User: The target is a DUF3006 domain-containing protein from Bacillaceae: MMKHEGVLDRIVDGKFATLLVEEIGEEYTLDVSELPDGSKEGMWFFITLSGDKIVSLEMNNKKTTDVENRVEEQLTRMRAKSKGSRFKRK

The starting binder is a nanobody: QVQLVESGGGLVQAGGSLKVSCAASGRTSSIHVTAWFRQAPGKEREFVSGIDHRGGTKYADSVKGRFTISRDNTKNTVSLQMDSLKPEDTAVYYCAAALQWSRRYQEVDFFDYWGQGTQVTVSS

The two are predicted to dock like this:
């Protein structure tokens, strides 16, 4: 059995969860009910594979937080470089 | 749980056609892939065709252009239409269901549920 890091890419129709494992370039789909409680799109997981089947999923909260921090840092830089239009408030 | 029951096997002359069907019951809404495998005497069970929850299909090279997989969601039935049959298609045909999808869902160990099999015999 092999362990990998993967991300919950999307949930379709509230039923089909797609996980991406970048290390091996693969995509997996399973029923949303098989995800740990509290799972949401963009969260990271430790994924255990047996062949092409996921046999274990565990939330990787550290990786999720690390990725969220990198995304927030990039958005802050993008806003700082914008041409500066302010949204009109009412 | 999921239960699978195959039907439609039989004896047919080479060049003929036959349709096998797989009826699913139980927790059918959780099925992500339904596939047909076959096993000839003394050989390993091999992938024939599959259909996934998005309607995508796959075929083993040996059956492409001759076999067509289809699904009827109103009857929870997956069928395999087999045309231009050859003696080498002789095997027990098994329906299988998986509760996951992977790009390479063609291995026996990927599948969670199996039917009892139906015999297809193609005489020369």
């Amino acid at each position: 059995m092999m362990k990998h890091e993967g991300v919950l890419d999307r949930i379709v129709d509230g039923k089909f969860a797609t996980l991406l494992v970048e290390e091996i370039g693969e995509e997996y789909t399973l029923d949303v009910s098989e995800l740990p409680d509290g799972s949401k799109e963009g969260m990271w997981f430790f994924i255990t594979l047996s062949g092409d089947k996921i046999v274990s999923l565990e939330m990787n909260n550290k990786k999720t937080t690390d990725v969220e921090n990198r995304v927030e840092e990039q958005l802050t830089r993008m806003r700082a470089k914008s041409k500066g239009s302010r949204f009109k408030r009412k | 749980q999921v239960q699978l029951v195959e039907s439609g096997g039989g004896l047919v002359q080479a060049g003929g056609s036959l349709k096998v069907s797989c009826a699913a019951s139980g927790r059918t809404s959780s099925i992500h892939v339904t596939a047909w495998f076959r096993q000839a005497p003394g050989k390993e069970r091999e992938f024939v065709s599959g259909i996934d929850h998005r309607g995508g299909t796959k075929y083993a090279d040996s059956v492409k252009g001759r076999f067509t997989i289809s699904r009827d969601n109103t009857k929870n039935t997956v069928s395999l239409q087999m045309d231009s049959l050859k003696p080498e298609d002789t095997a027990v045909y098994y329906c299988a269901a998986a509760l996951q999808w992977s790009r390479r869902y063609q291995e026996v160990d990927f599948f969670d549920y199996w039917g009892q099999g139906t015999q297809v015999t193609v005489s020369s």

Where do they meet?

Reply: The site covers the target's strand residues Lys15, Phe16, Glu26 to Asp31, Lys53 and Ile54, plus helical Ser33 and Glu34 and loop residue Asp52. Numbering is sequential, with no antibody scheme. Every structure and outcome here is a computed prediction, not a measurement.

User: The first mutant has Arg103Asp, Asp109Leu, Phe110Val and Phe111Val, in CDR3. Arg103 salt-bridges target Glu26, Phe110 packs against target Asp52 and Lys53, Asp109 grazes that lysine, and Phe111 has no steady contact. Do these swaps help or harm binding?

Reply: They harm predicted binding greatly, leaving no reliable pose. Charge reversal beside target Glu26 and the lost Phe110 ring are plausible causes, though neither is isolated.

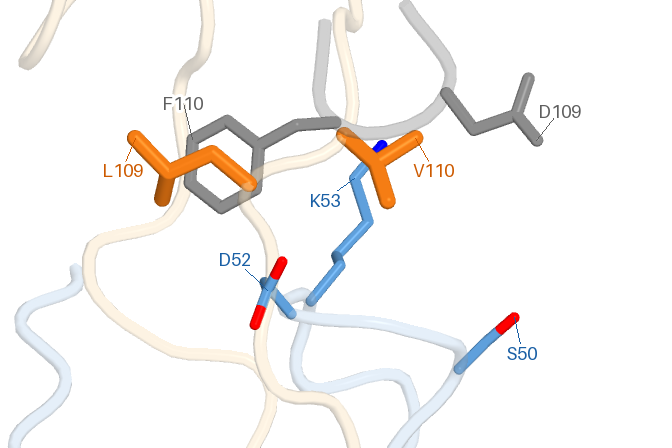
Phe110Val and Asp109Leu overlaid on the parent's pose near target Asp52 and Lys53, with old side chains gray, new ones orange and target residues blue. Only one of the repeated predictions is pictured each time, with dashes for its possible hydrogen bonds; the discussion ignores those that don't recur across predictions.

User: In CDR1, His32 rests against target Phe16, Thr29, Leu30 and Asp31. Is the target bound less tightly after His32Leu?

Reply: No, much more tightly in the prediction, and this becomes the parent sequence. Leucine keeps the Phe16 and Thr29 contacts, while binder Ser30 and Gln100 gain packing against target Asp31 and Leu30, respectively. A compact, nonpolar side chain probably suits this partly hydrophobic patch and lets its neighbors settle.

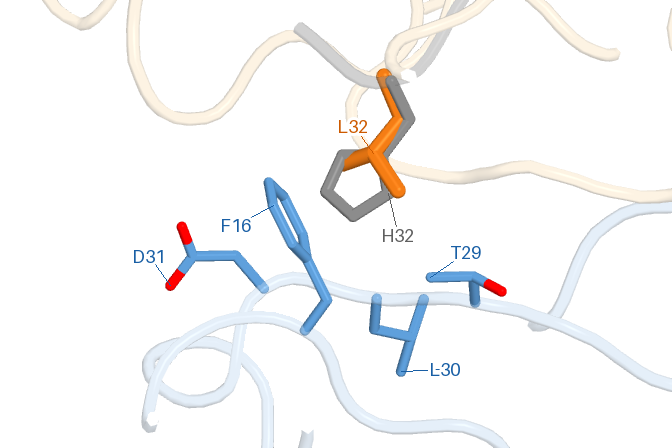
His32Leu beside target Phe16, Thr29, Leu30 and Asp31.

User: Take Ser30Gly, Leu32Tyr, Asp109Tyr and Asp112Asn. Ser30 hydrogen-bonds to target Asp31, Leu32 touches target Phe16 and Thr29, and Asp109 brushes target Lys53, which Asp112 salt-bridges. Is binding lower or higher?

Reply: Predicted binding is far lower, with no dependable placement. Losing a hydroxyl and a charge while adding bulky rings could all contribute.

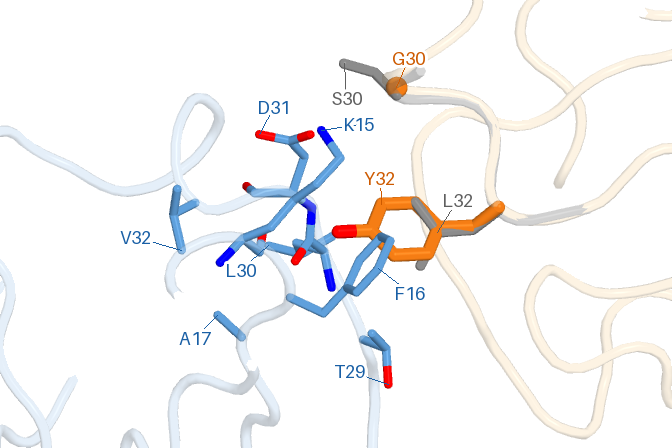
Leu32Tyr and Ser30Gly superimposed on the parent's pose near target Phe16, Thr29 and Asp31.

User: Imagine only Ser30Asn and Asp112Leu, at the residues bonded to target Asp31 and Lys53. How does affinity compare?

Reply: Expected affinity is much lower. Asn30 only skims target Lys15 and Asp31, and Leu112 has no steady partner. Binder Arg27 loses its salt bridge to target Glu34, and binder Arg54 approaches the like-charged target Arg10. The lost polar pairings probably matter.

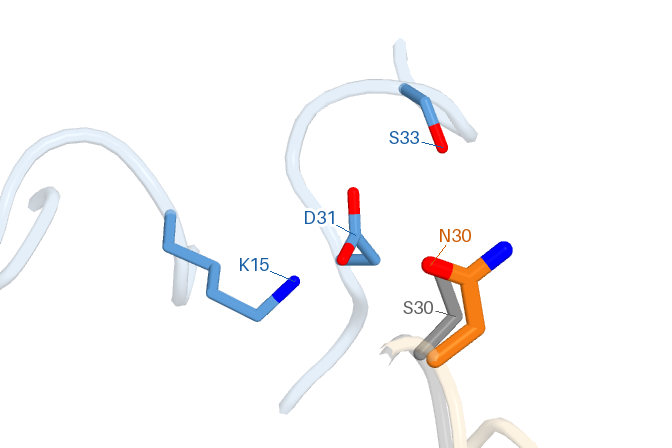
Ser30Asn near target Lys15, Asp31 and Ser33.

User: His53, in CDR2, touches target Phe16, while Gln106 has no steady contact. Does the nanobody bind better with His53Tyr and Gln106Gly?

Reply: No, far worse in the model. Tyr53 reaches target Phe16 and Thr29, but the pose shifts, and binder Arg27 and Ser30 lose target Glu34 and Asp31. Glycine might loosen CDR3, though this pair cannot separate the swaps.

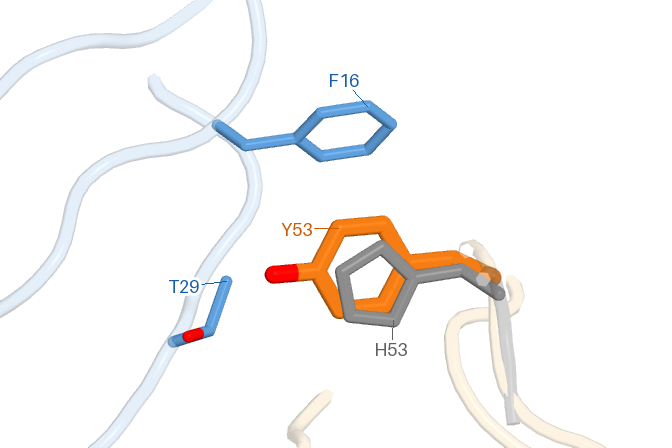
His53Tyr beside target Phe16 and Thr29.

User: Now pair His53Tyr with Asp109Asn, at the residue grazing target Lys53. How does that compare with the parent sequence?

Reply: It is predicted to bind better, and both swaps carry forward. Tyr53 again spans target Phe16 and Thr29, though binder Leu32 leaves Phe16, and Asn109 still only grazes the lysine. The larger ring may cover the patch better. The contrast casts suspicion on Gln106Gly in the previous mutant, without showing which swap helps here.

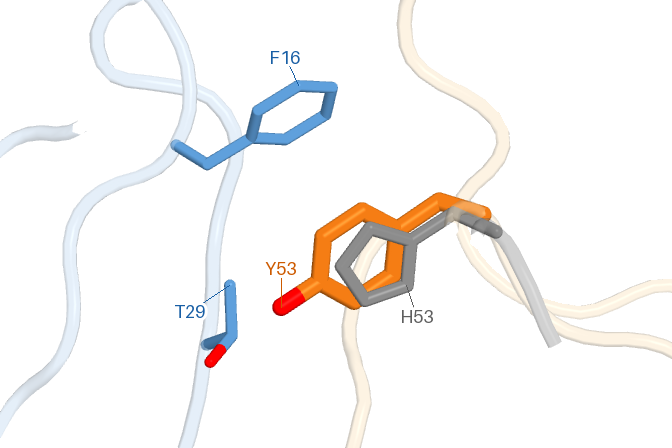
His53Tyr with target Phe16 and Thr29.

User: Tyr53 covers that patch, and Asp112 pairs with target Lys53. Do Tyr53Asn and Asp112Ala help or harm?

Reply: They do heavy harm to computed binding. Asn53 hardly reaches target Phe16, Ala112 cannot form the salt bridge, and binder Arg104 loses target Glu26. Binder Leu32 regains Phe16, apparently too little compensation.

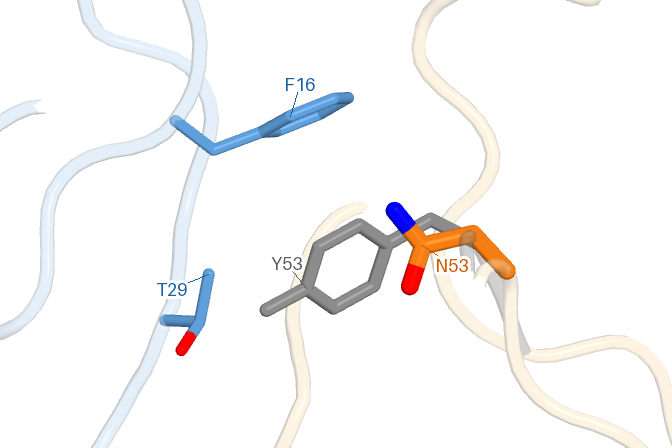
Tyr53Asn near target Phe16 and Thr29.

User: Trp101, in CDR3, lies against target Glu27 and Thr29 and hydrogen-bonds to Thr29 backbone to backbone. Does Trp101Tyr loosen binding?

Reply: No, predicted binding is about equally tight, so the parent sequence stays. Tyrosine keeps the backbone bond and Thr29 packing, while the Glu27 contact and binder Ser102's bond to target Asp52 disappear. The backbone pairing may matter more than ring size.

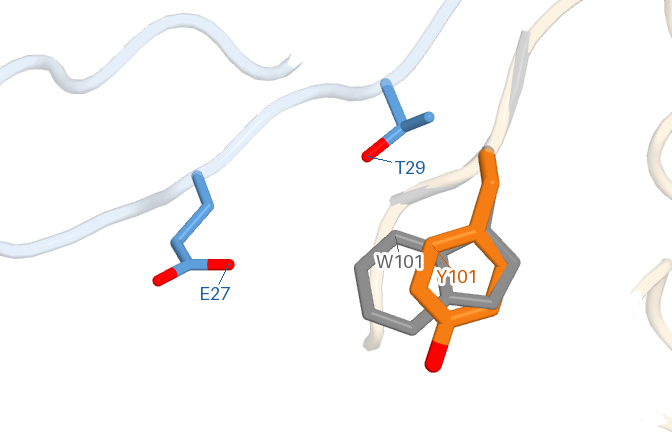
Trp101Tyr beside target Glu27 and Thr29.

User: Tyr53 touches target Phe16 and Thr29, and Phe110 touches target Asp52 and Lys53. Is binding lower or higher after Tyr53Glu and Phe110His?

Reply: Lower, by prediction. Glu53 retains only Phe16, His110 scarcely meets either partner, and binder Arg104 loses target Glu26. Both spots probably prefer larger, less polar side chains.

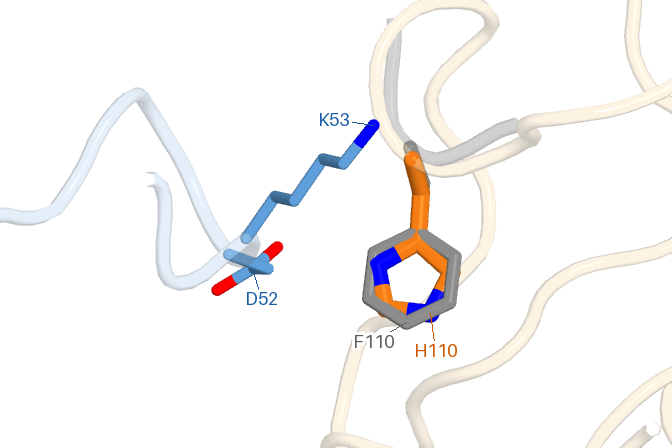
Phe110His near target Asp52 and Lys53.

User: Imagine Trp101Tyr with Ser102Asn, Glu107Thr and Phe111Met. Trp101 pairs with target Thr29, and Ser102 touches target Tyr28 and bonds to the backbone of target Asp52. Glu107 lies near that aspartate, and Phe111 has no steady contact. How does affinity compare?

Reply: Modelled affinity is higher, and all four swaps join the parent sequence. Asn102 hydrogen-bonds to target Glu26 and the Glu27 backbone while keeping Tyr28. Tyr101 retains its backbone bond, Met111 brushes target Lys53, and Thr107 removes a negative charge near target Asp52, where binder Arg104 now packs. Added hydrogen bonds and reduced repulsion are likely reasons, but neither is isolated.

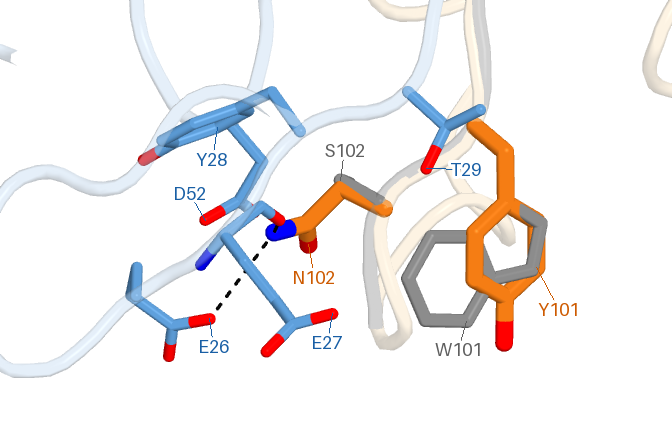
Ser102Asn and Trp101Tyr along target Glu26 to Thr29 and Asp52.

User: Consider Val33Ile, Leu99Val, Asn102Arg and Arg104Asn. Val33 has no steady contact, Leu99 skims target Thr29 to Asp31 and Glu34, Asn102 bonds to target Glu26 and Glu27, and Arg104 salt-bridges target Glu26 and Asp52. Is binding better?

Reply: No, it is predicted to be far worse, without a trustworthy pose. Disrupted CDR3 hydrogen bonds or altered loop packing could be responsible.

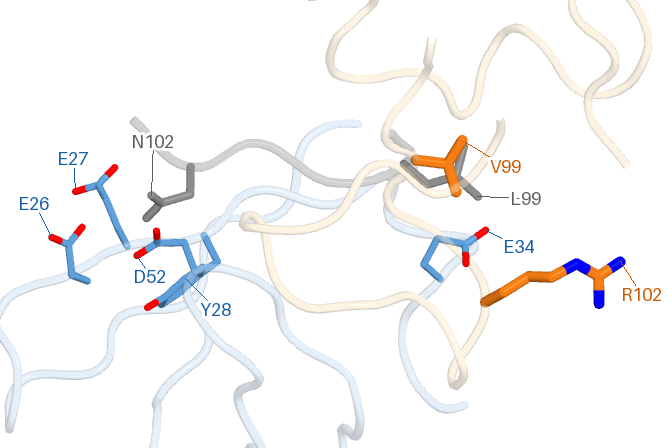
Asn102Arg and Leu99Val overlaid on the parent's pose near target Glu26, Tyr28, Glu34 and Asp52.

User: Combine Asn102Arg and Arg104Asn with Ser29Gly and Gln100Phe instead. Ser29 has a backbone hydrogen bond with target Lys15. Gln100 touches target Leu30, Lys53 and Ile54, bonding to Ile54's backbone. How does this compare?

Reply: It binds worse in the prediction. Arg102 takes over the salt bridges to target Glu26 and Asp52, but binder Arg103 loses Glu26 and Asn104 has no steady partner. Gly29 loses its bond, and Phe100 packs against target Tyr28, Leu30 and Ile54 without hydrogen-bonding. Nonpolar packing and relocated charge apparently cannot replace the lost bonds.

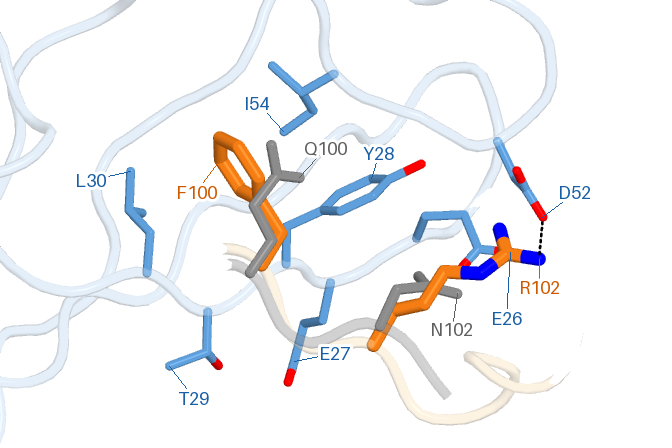
Gln100Phe and Asn102Arg among target Glu26, Tyr28, Leu30, Asp52 and Ile54.

User: Leu99 only skims the target around Leu30 and Glu34. Does Leu99Trp help or harm?

Reply: Neither, really, in the model, so it is not kept. Tryptophan packs against both residues, but binder Gln100 loses target Leu30, so the ring may largely trade one contact for another.

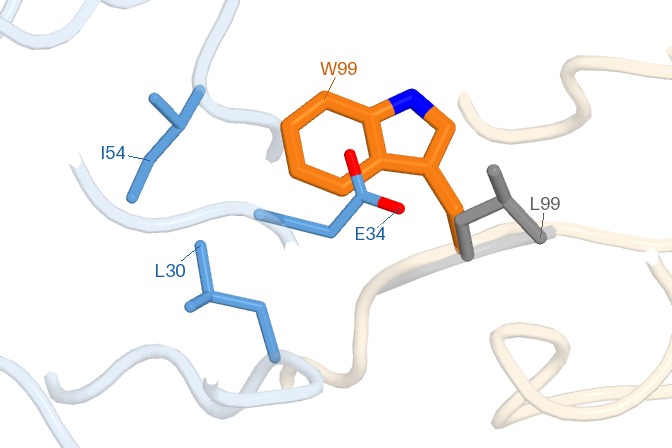
Leu99Trp beside target Leu30, Glu34 and Ile54.

User: Gln100 and Tyr101 hydrogen-bond to the backbones of target Ile54 and Thr29, respectively. Is binding less tight after Gln100Leu and Tyr101Asn?

Reply: Yes, much less tight by prediction, and the pose becomes uncertain. Leucine lacks glutamine's amide and asparagine lacks the ring, so either could unsettle CDR3 along the target strand.

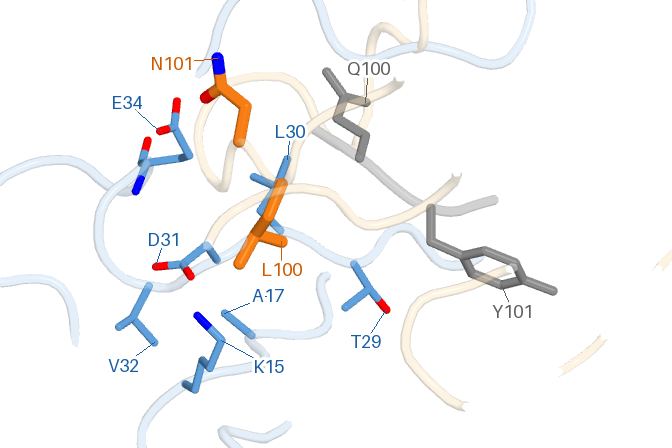
Gln100Leu and Tyr101Asn superimposed on the parent's pose near target Thr29, Leu30 and Asp31.

User: Ser29 bonds to target Lys15, while Phe110 packs against target Asp52 and Lys53, with a backbone bond to the latter. Is binding lower or higher with Ser29Thr and Phe110Leu?

Reply: Far lower, as computed. Thr29 keeps its bond, but Leu110 retains only the Lys53 packing, and binder Asn102 loses both hydrogen bonds. The phenyl ring may brace CDR3, though the threonine is not ruled out.

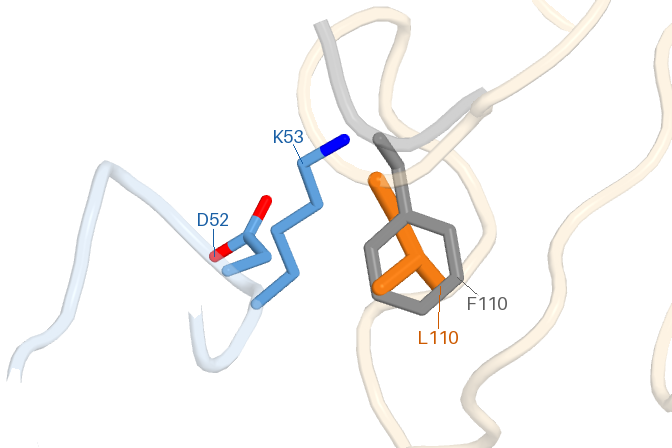
Phe110Leu near target Asp52 and Lys53.

User: Ser30 rests against target Asp31, and Leu99 brushes target Thr29 to Asp31 and Glu34. How does affinity compare with just Ser30Gly and Leu99Val?

Reply: Predicted affinity is lower. Gly30 hardly touches Asp31, Val99 no longer reaches Glu34, and binder Arg27 loses its salt bridge there. Binder Tyr53 gains a hydrogen bond to target Thr29, but the smaller residues probably leave this edge undersupported.

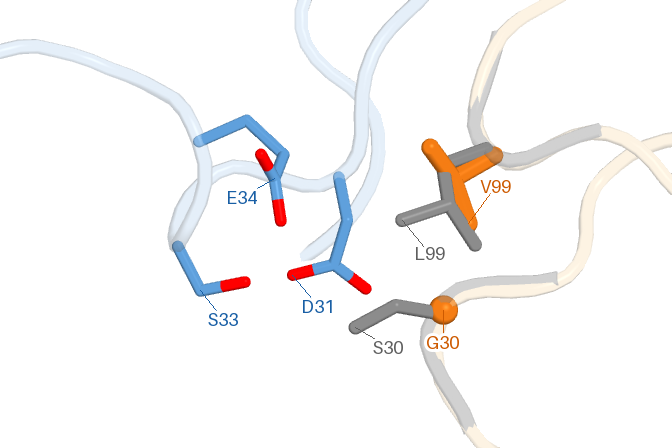
Leu99Val and Ser30Gly near target Asp31, Ser33 and Glu34.

User: Arg104 salt-bridges target Glu26 and Asp52. Does the nanobody bind better with Arg104Asn alone?

Reply: No, about the same in the prediction, and the parent sequence stands. Asparagine hydrogen-bonds to and packs against target Asp52, while binder Arg103 still pairs with Glu26. This charge seems dispensable, which points to other swaps in the earlier mutants containing Arg104Asn.

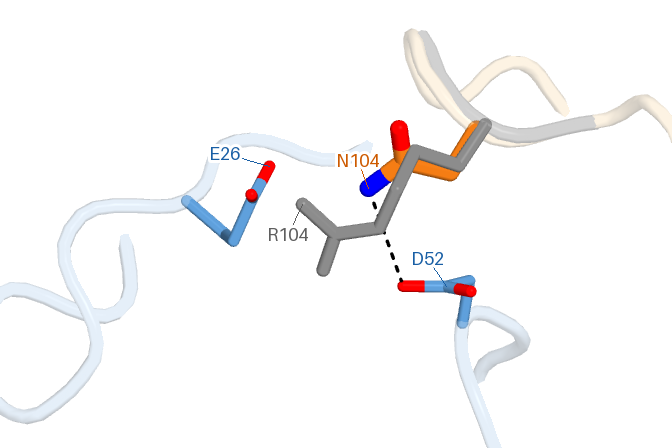
Arg104Asn beside target Glu26 and Asp52.

User: Leu99 lightly touches the target, while Asn102 bonds to target Glu26 and Glu27. How does binding compare after Leu99Met and Asn102Val?

Reply: It is expected to be far worse, with no convincing pose. Valine's side chain cannot hydrogen-bond, making it the likelier cause, since position 99 tolerates even tryptophan.

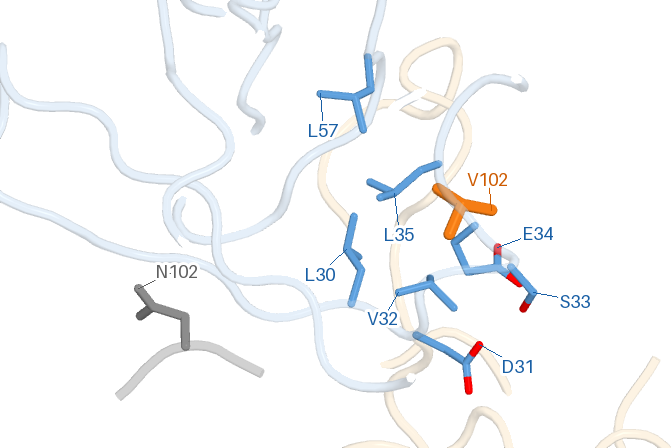
Asn102Val overlaid on the parent's pose, with target Leu30 to Leu35 and Leu57.

User: Take Ser29Gly, Ala98Ser, Arg104Asn and Met111Phe. Ser29 bonds to target Lys15, Ala98 has no steady contact, Arg104 bridges target Glu26 and Asp52, and Met111 grazes target Lys53. Do they help or harm?

Reply: Neither, as predicted binding hardly changes, and none is kept. Gly29 preserves the backbone bond, Asn104 packs against target Asp52, and Ser98 and Phe111 make no steady contact. These positions appear forgiving.

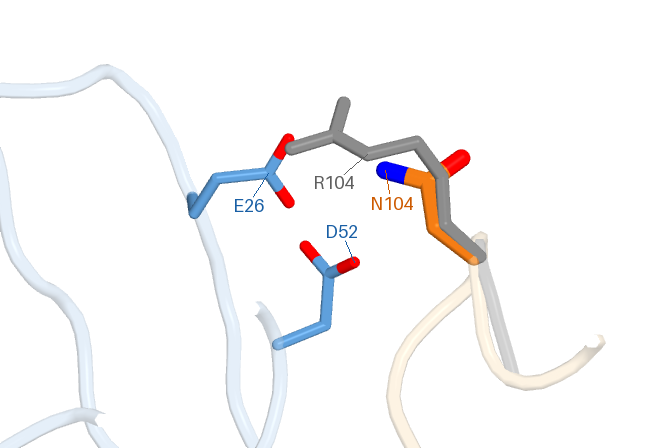
Arg104Asn near target Glu26 and Asp52.

User: Which design is best overall?

Reply: The one carrying His32Leu, His53Tyr, Trp101Tyr, Ser102Asn, Glu107Thr, Asp109Asn and Phe111Met, which has a confidently modelled interface and far better predicted binding than the start: QVQLVESGGGLVQAGGSLKVSCAASGRTSSILVTAWFRQAPGKEREFVSGIDYRGGTKYADSVKGRFTISRDNTKNTVSLQMDSLKPEDTAVYYCAAALQYNRRYQTVNFMDYWGQGTQVTVSS

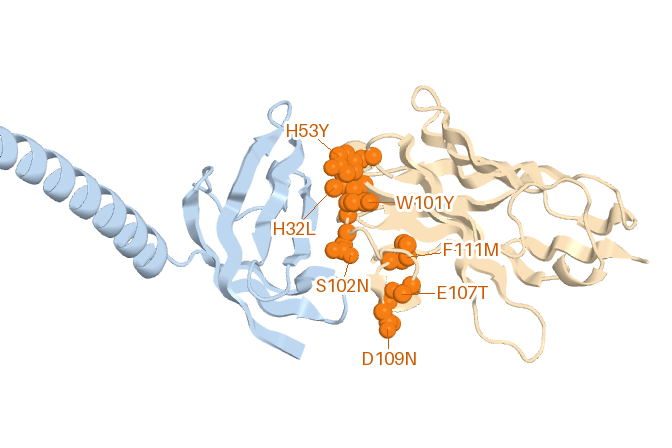
The final complex, with the target pale blue, the binder pale orange and side chains that differ from the start as orange spheres.

User: What does this target want from a binder?

Reply: The predictions favor nonpolar and aromatic cover around target Phe16, Thr29 and Leu30, from binder Leu32 and Tyr53. Leu32 is the only gain tied to a single swap.

In CDR3 they favor hydrogen bonds along the target's strands: Gln100 to the Ile54 backbone, an aromatic residue at 101 paired with the Thr29 backbone, and Asn102 to Glu26 and Glu27. They also favor binder Phe110 against target Asp52 and Lys53, a small polar Ser30 beside target Asp31, and salt bridges from binder Arg27, Arg103 and Asp112 to target Glu34, Glu26 and Lys53, respectively. Position 104 accepts asparagine, and 99 accepts tryptophan.

They disfavor acidic residues facing target Glu26 or Asp52 and, in the binder, losing the ring at 53, replacing Phe110, neutralizing Asp112, nonpolar side chains at 100 or 102, and glycine at 30 or 106. Those warnings come from combined swaps, so each is an inference.